Designing a minibinder against a WYL domain-containing protein

A phenylalanine on a strand, with a leucine beside it and another on a nearby helix, gives this binding site a greasy centre amid charged and polar residues. The target is a WYL domain-containing protein from Pseudomonadota, possibly just one domain of it, and the binder has 87 residues.

Target sequence: MPTKILLEAIARKNCIEAVYNRSAVKLAPHILYTRHGEIYLDAVTMAREGKPPREVKIGSFKVTGLSEVALAPDGFRTQPVFEPEAERYAGVTLFAIEP

Starting binder: MKKAARAIRELIRELRYYYKRVDDEEEREEVRELLRFLARYPGKGGSAFPGYPELYAAVSSVDDPKVFRKAMRQIIRYAVKRLKKAA

A model of the two together, with the target as the first chain:
Amino acid sequence: MPTKILLEAIARKNCIEAVYNRSAVKLAPHILYTRHGEIYLDAVTMAREGKPPREVKIGSFKVTGLSEVALAPDGFRTQPVFEPEAERYAGVTLFAIEP
Amino acid sequence: MKKAARAIRELIRELRYYYKRVDDEEEREEVRELLRFLARYPGKGGSAFPGYPELYAAVSSVDDPKVFRKAMRQIIRYAVKRLKKAA
């Protein structure tokens, strides 16, 4: 039931920790939406296997592929790379971060 | 594997339950507006709302009223936008 934790993290602007494709990730979650009937999370990766990314960019994560999801104490600010009006979210947004 | 119409009737039932529990008049009016809108589109709303049953189940389990209010307001906003596109 990761959707509750993701929703809380987006609303509170808290990072989450999870496992995705067998890698530990720390994410700054920005938006939940649907793609072909599946729920997706677009988030900025803050760390992968404990290492920060080389560049800040938004990634897409299939929610059913996220495991061991936990709310992290770390806060974040809405990232400039997030484009809430992008066409991929049009008509399919479930819940989005506020500015 | 529920029919879209059943999913929307279930959402309406849960929104009415939430309506009885909300103290804030602004939120109550927003829920009333969504309920009125959904009543105008019986049988069609479910196919327009993929992902909403899981979203609502998550929202219903949230204990923080500030988080709950933010989520419900966005559910209303995006539901209206989605139905306008489907029309």
């Amino acid at each position: 039931m990761p959707t509750k934790i993701l929703l809380e993290a987006i609303a509170r602007k808290n990072c989450i920790e999870a496992v995705y494709n067998r890698s530990a990730v720390k994410l700054a979650p920005h938006i939940l939406y649907t793609r072909h009937g599946e729920i997706y999370l677009d988030a900025v990766t803050m760390a992968r296997e404990g290492k920060p990314p080389r560049e800040v960019k938004i990634g897409s994560f299939k929610v059913t592929g996220l495991s061991e999801v936990a709310l992290a104490p770390d806060g974040f600010r809405t990232q400039p790379v997030f484009e809430p009006e992008a066409e991929r979210y049009a008509g399919v947004t479930l819940f989005a971060i506020e500015p | 594997m529920k029919k879209a119409a059943r999913a929307i009737r279930e959402l309406i039932r849960e929104l009415r339950y939430y309506y009885k529990r909300v103290d804030d008049e602004e939120e109550r009016e927003e829920v009333r507006e969504l309920l009125r809108f959904l009543a105008r589109y019986p049988g069609k709303g479910g196919s327009a709302f993929p992902g909403y049953p899981e979203l609502y189940a998550a929202v219903s389990s949230v204990d923080d009223p500030k988080v709950f209010r933010k989520a419900m307001r966005q559910i209303i906003r995006y539901a209206v936008k989605r139905l306008k596109k489907a029309a």

Every structure and outcome here is a computed view of the interface, and none is a laboratory measurement.

At the start, the binder's third helix lies against the target's Thr3, Lys4, Ile39 and Leu94. Its fourth helix spans the target's Leu7, Glu8, Ala11 and Arg12 and the stretch around Phe95. Each round makes one or more substitutions in the incumbent, the best design so far, and is judged against it.

Problem: Is A71Y predicted to be harmful or helpful to the complex?

Solution: Very harmful, and the starting design stays. The binder's Ala71, on helix 4, rests against the target's Leu7 and Phe95. With tyrosine there, no reliable bound arrangement emerges. The likely reason is that a large, rigid ring cannot fit where a methyl group sat.

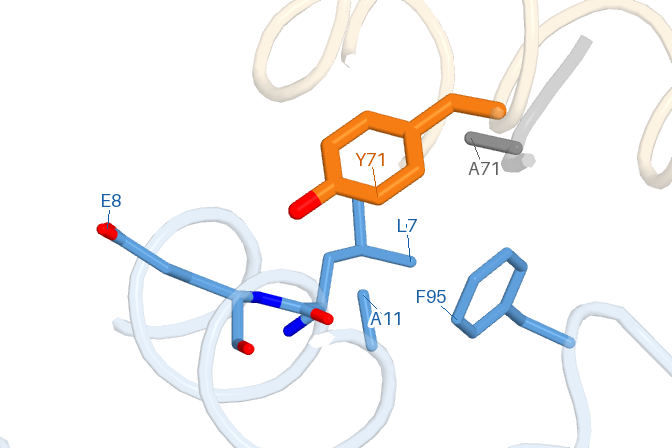
A71Y beside the target's Leu7, Glu8, Ala11 and Phe95, with the old side chain in gray, the new one in orange and target residues in blue. Dashes in these pictures mark polar contacts in a single prediction; the text counts only contacts that most of the models share.

Problem: How would E54I/A58G/A71I change the binder's engagement with the target?

Solution: It weakens predicted engagement, so the trio is dropped. On helix 3, Ile54 touches the target's Met1 and Ile39 but lacks the glutamate's hydrogen bond to Thr3. Gly58 only grazes the target's Thr3 and Lys4, which alanine packed against, and glycine also tends to loosen helices. On helix 4, Ile71 keeps the target's Leu7 and Phe95 and adds Ala11. The blame cannot be pinned on any one substitution.

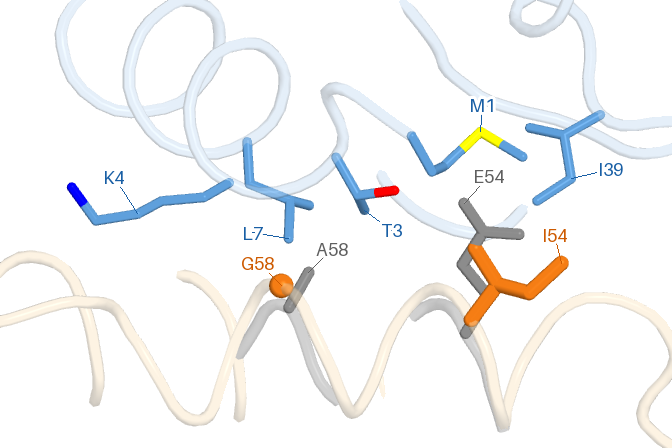
E54I and A58G with the target's Met1, Thr3, Lys4, Leu7 and Ile39.

Problem: How does S61K alter the way the binder recognises the target?

Solution: Predicted recognition improves, and S61K joins the incumbent. The binder's Ser61, on helix 3, touches the target's Lys4 and hydrogen-bonds to it through the backbone. Lys61 keeps only the packing. Lysine suits a helix better than serine, which may help, but the contacts themselves do not explain the gain.

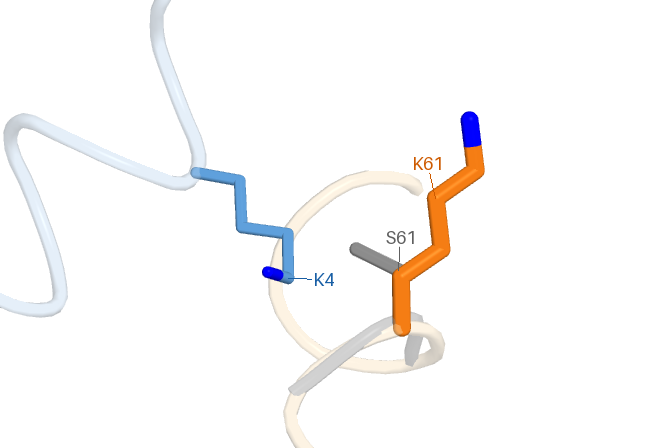
S61K next to the target's Lys4.

Problem: Does V67A harm or help the modelled complex?

Solution: It does severe harm and is rejected. The binder's Val67, on helix 4, nestles against the target's Glu8, Ala11 and Arg12. With alanine, the binder finds no convincing placement. Even charged residues have greasy stems, and valine's branched side chain probably covers these in a way a lone methyl cannot.

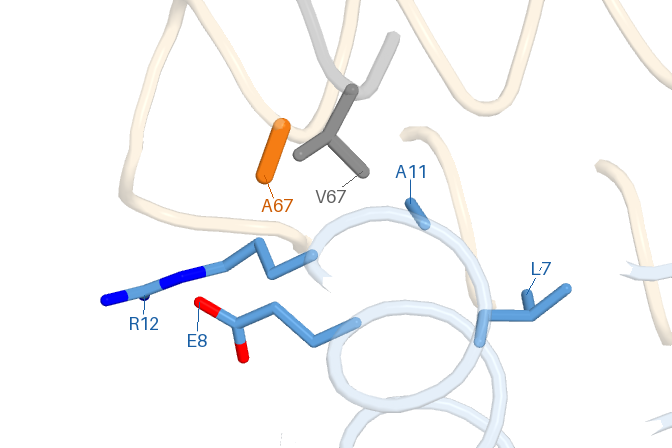
V67A among the target's Leu7, Glu8, Ala11 and Arg12.

Problem: What would Y56F do to engagement?

Solution: It strengthens predicted engagement and is carried forward. Neither ring at this helix 3 position makes lasting contact with the target. However, the binder's Leu55 and Val59 now reach the target's Leu7, while the binder's Ala71 gives up Leu7 and settles on Phe95. Removing the hydroxyl may act indirectly, by adjusting how the helices sit.

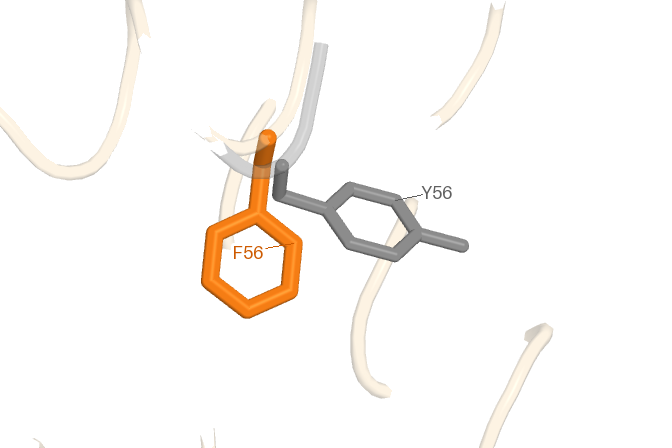
Y56F, with no target residue close enough to be drawn.

Problem: How does E54T affect recognition?

Solution: Recognition worsens in the prediction, so glutamate stays. In this incumbent the binder's Glu54 packs against the target's Ile39, and threonine does the same, leaving the loss unexplained by contacts. Threonine's shorter reach, missing charge or poorer fit to a helix could each contribute.

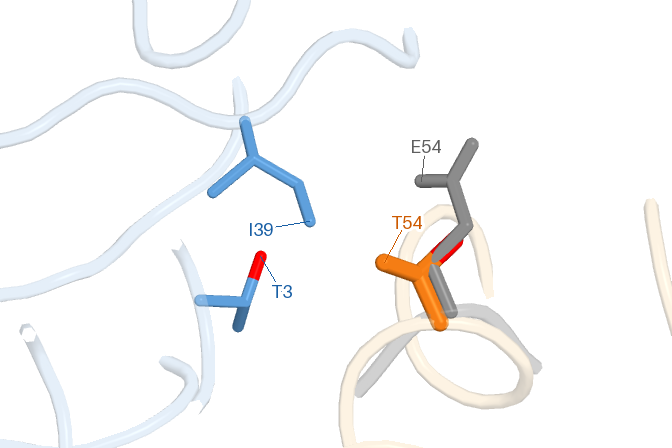
E54T with the target's Thr3 and Ile39.

Problem: Is E54W expected to be harmful or helpful?

Solution: Harmful, and Glu54 again remains. Tryptophan keeps the contact with the target's Ile39, spreads over its Met1, Pro2, Leu6, Leu32 and Val63, and hydrogen-bonds to the Met1 backbone. Elsewhere some contacts form and others break, including the salt bridge from the binder's Lys70 to the target's Glu98 and the touch of the binder's Pro50 on the target's Gly37. The ring may win its broad footprint by shifting the rest of the interface.

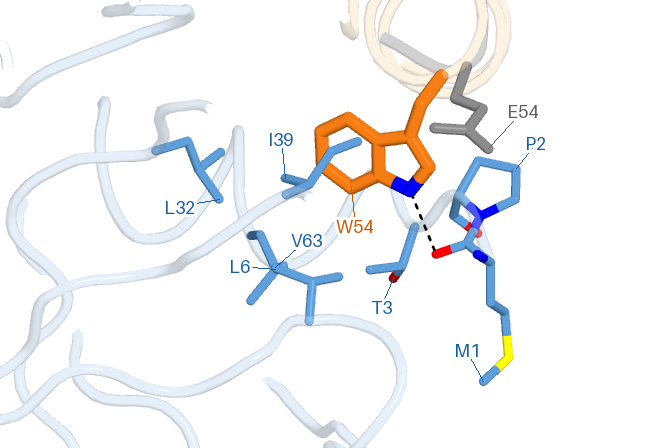
E54W amid the target's Met1, Pro2, Leu6, Leu32, Ile39 and Val63.

Problem: How would Q74T change engagement with the target?

Solution: It sharply weakens predicted engagement and is discarded. The binder's Gln74, on helix 4, lies on the target's Phe95 and hydrogen-bonds to the backbone of Ala96. Threonine keeps the packing but loses the bond, presumably because it is too short. New contacts nearby, such as the binder's Ile75 on the target's Phe95, do not compensate.

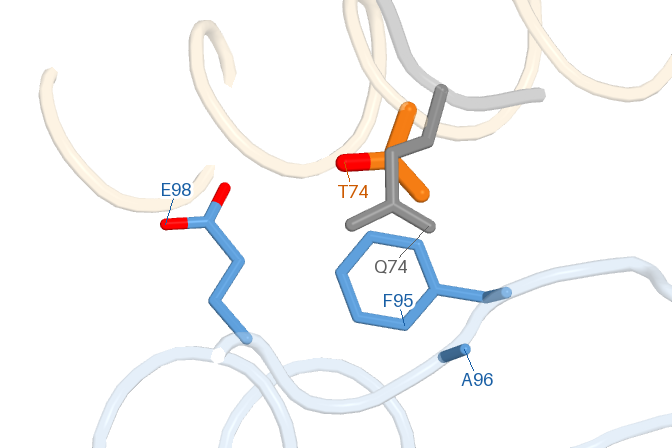
Q74T beside the target's Phe95, Ala96 and Glu98.

Problem: How does A58E/A71W/Q74A alter recognition?

Solution: Predicted recognition becomes far worse, and the incumbent stands. No dependable complex emerges. Glu58 brings length and charge to a spot where alanine met the target's Thr3 and Lys4. Trp71 puts a large ring by the target's Phe95, and Ala74 has no amide to offer the target's Ala96 backbone. The last two echo earlier setbacks, but this round cannot separate the three.

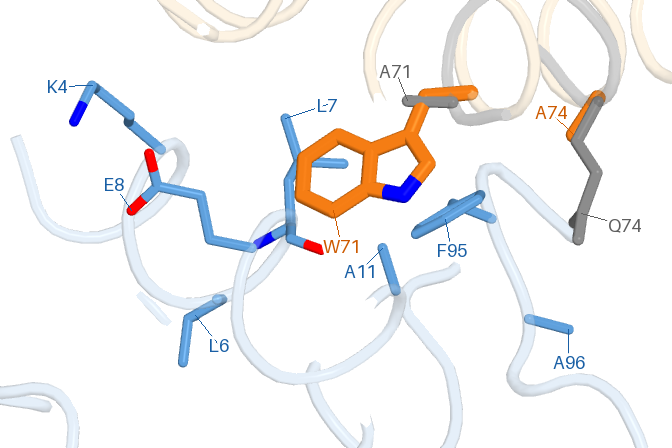
A71W and Q74A, laid onto the earlier design's pose, with target residues including Leu7, Ala11, Phe95 and Ala96.

Problem: Is A48V/A71I/A86S harmful or helpful in the prediction?

Solution: Helpful, and all three enter the incumbent. Binder position 48, in a loop, and position 86, on helix 4, make no persistent target contact before or after. Where Ala71 touched only the target's Phe95, Ile71 bridges Leu7, Ala11 and Phe95, though some neighbouring contacts lapse. A branched aliphatic side chain plausibly suits that greasy patch. Still, A71I is never tested alone and also appeared in the weaker second round, so the credit belongs to the set.

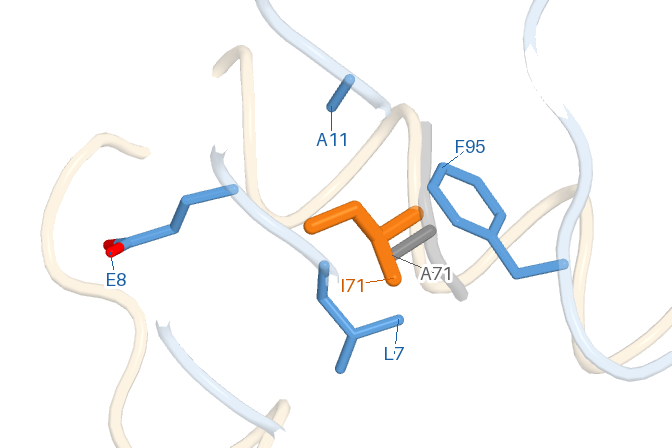
A71I facing the target's Leu7, Glu8, Ala11 and Phe95.

Problem: How would Y78L change engagement?

Solution: It leaves predicted engagement about the same, and tyrosine is retained. Both side chains at this helix 4 position pack on the target's Thr93, so a ring seems unnecessary for that contact. The binder's Arg82 loses its hydrogen bond to the target's Thr34 and its packing on Val92, and the binder's Lys70 slips off the target's Ala11, all at little apparent cost.

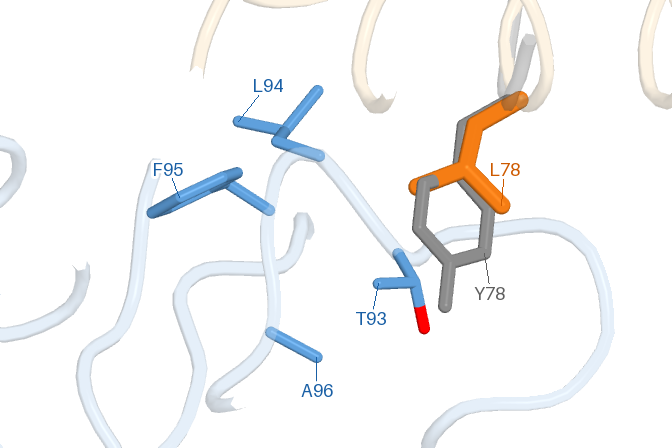
Y78L along the target's Thr93, Leu94, Phe95 and Ala96.

Problem: What does P50Y do to recognition?

Solution: Modelled recognition worsens, so proline stays. The binder's Pro50 sits in a loop against the target's Gly37, whereas tyrosine lies on the target's Val92 instead. The binder's Arg82 loses its packing on Val92 and its bond to Thr34. Those same losses were tolerated in the previous round, so leaving Gly37 or accommodating the ring may matter more.

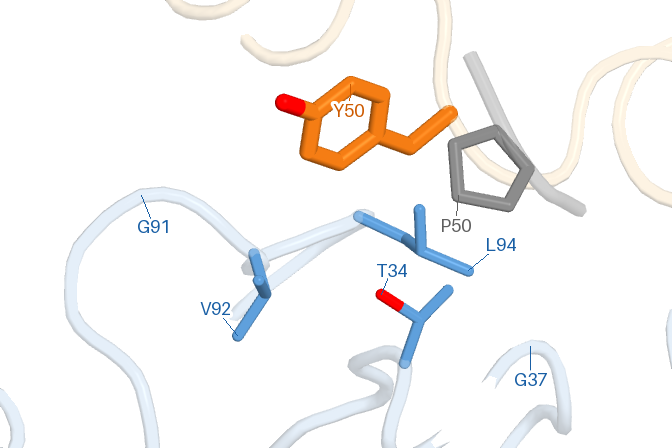
P50Y near the target's Thr34, Gly37, Gly91, Val92 and Leu94.

Problem: Is V67N predicted to harm or help the complex?

Solution: It harms it greatly and is set aside. Valine packs against the target's Glu8 and Arg12, while asparagine only brushes Ala11 and Arg12. The salt bridge between the binder's Asp64 and the target's Arg12 also disappears. Together with V67A, this suggests that the position needs nonpolar bulk despite its charged surroundings.

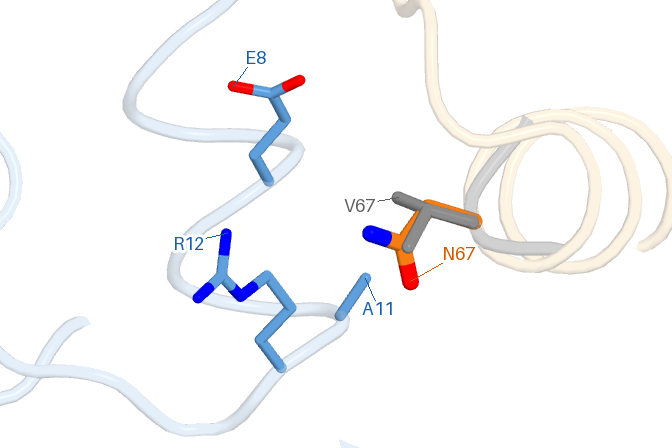
V67N with the target's Glu8, Ala11 and Arg12.

Problem: How would I71H change engagement?

Solution: It greatly weakens predicted engagement, and isoleucine stays. The binder's Ile71 packs against the target's Leu7, Ala11 and Phe95, but with histidine there is no trustworthy docked arrangement. Every variant with a ring here has gone this way, which suggests a tight space that accepts aliphatic shapes. Burying histidine's polar nitrogens may add to the cost.

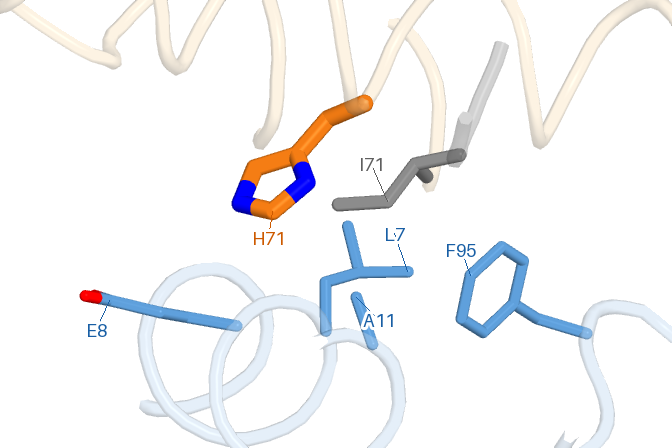
I71H opposite the target's Leu7, Glu8, Ala11 and Phe95.

Problem: How does G46S/Y52F/K85A alter recognition?

Solution: Predicted recognition improves, and the trio is adopted. Binder position 46, in a loop, and position 85, on helix 4, have no consistent target contact either way. Phe52, on helix 3, packs on the target's Leu94 as tyrosine did. Meanwhile the binder's Tyr78 extends onto the target's Leu94 and Phe95, and the binder's Leu55 reaches the target's Thr3. Packing appears to tighten, though no single substitution can claim the gain.

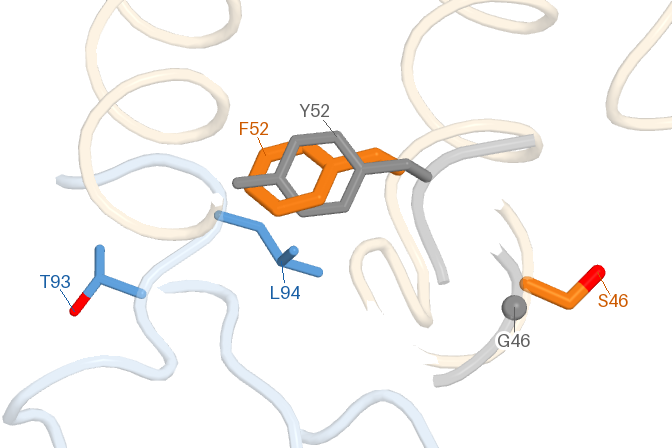
Y52F and G46S with the target's Thr93 and Leu94.

Problem: Is V59D/K61R/Y78L harmful or helpful to the modelled complex?

Solution: Harmful, so none is kept. On helix 3, Val59 skims the target's Leu7, whereas the charged Asp59 skims Lys4. Arg61 only grazes the target's Lys4, against which lysine packed. Leu78 holds the target's Thr93 and Leu94 but not Phe95. New hydrogen bonds form elsewhere, yet the binder's Glu54 lets go of the target's Thr3 and Ile39. Y78L was neutral in an earlier incumbent, which tentatively points to the helix 3 changes.

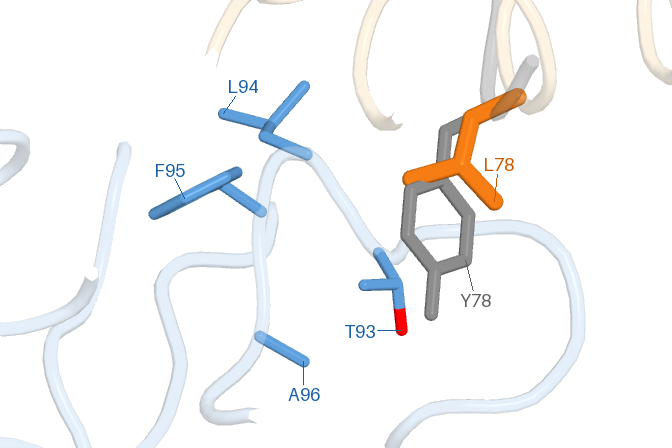
Y78L beside the target's Thr93, Leu94, Phe95 and Ala96.

Problem: How would R82V change engagement?

Solution: It weakens predicted engagement, and arginine remains. From helix 4, the binder's Arg82 hydrogen-bonds to the target's Thr34 and to the backbone of Gly91 and Val92, while also packing on Val92. Valine scarcely reaches that target loop. Arginine's length and hydrogen-bond donors are probably what suit it to this edge of the site.

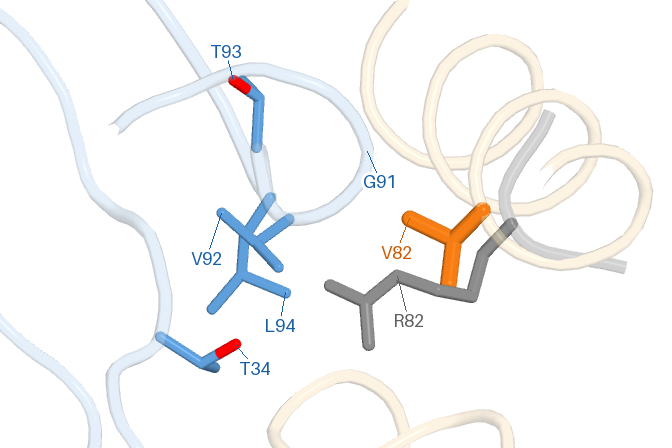
R82V with the target's Thr34, Gly91, Val92, Thr93 and Leu94.

Problem: How does P50L alter recognition?

Solution: Predicted recognition is essentially unchanged, and the incumbent keeps proline. Leucine rests on the target's Gly37 just as proline does. Set beside P50Y, this suggests that modest nonpolar contact there matters more than proline's rigidity.

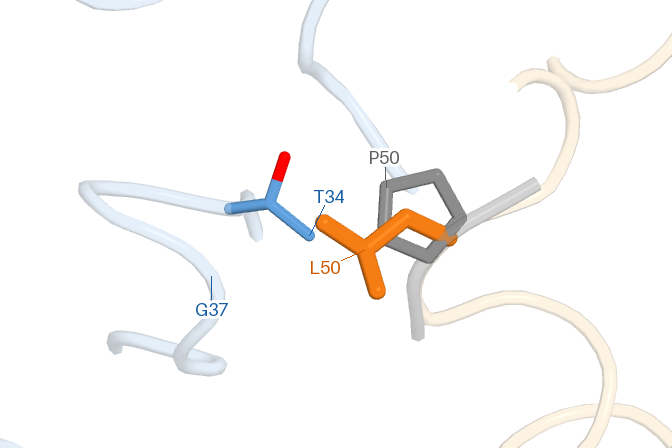
P50L beside the target's Thr34 and Gly37.

The best design overall carries G46S/A48V/Y52F/Y56F/S61K/A71I/K85A/A86S. It is predicted to be far better than the start, with a confidently modelled interface.

Final binder: MKKAARAIRELIRELRYYYKRVDDEEEREEVRELLRFLARYPGKGSSVFPGFPELFAAVSKVDDPKVFRKIMRQIIRYAVKRLKASA

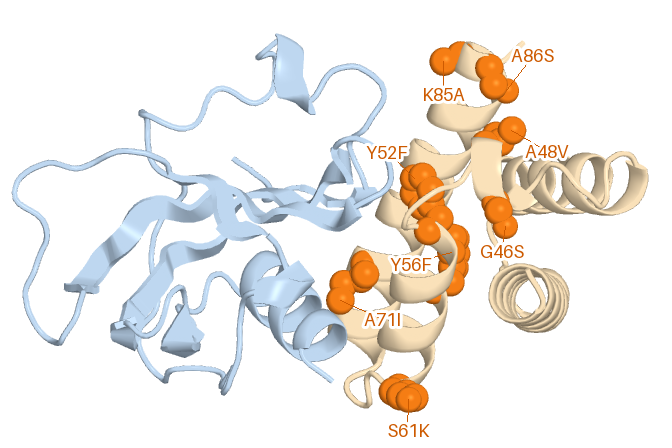
The whole final complex, with the target in pale blue, the binder in pale orange and side chains that differ from the start as orange spheres.

For this target, the predictions favor a close nonpolar fit along the binder's helix 4. That means valine at 67 against the target's Glu8 and Arg12, and a small or branched aliphatic residue at 71, where isoleucine meets the target's Leu7, Ala11 and Phe95. They also favor long polar side chains that reach the target's backbone: glutamine at 74 for Ala96, and arginine at 82 for Gly91 and Val92. At the rim, the best model has salt bridges from the binder's Asp64 and Lys70 to the target's Arg12 and Glu98.

On helix 3, the predictions favor glutamate at 54 by the target's Thr3 and Ile39, lysine at 61 by its Lys4, and phenylalanine at 56, away from the interface. The binder's Phe52 and Leu55 cover the target's Leu94. Leucine appears tolerable at binder positions 50 and 78. The computed results argue against rings at 71, alanine or asparagine at 67, shortening 74 or 82, tyrosine at 50, and threonine or tryptophan at 54, however much extra surface the tryptophan covers.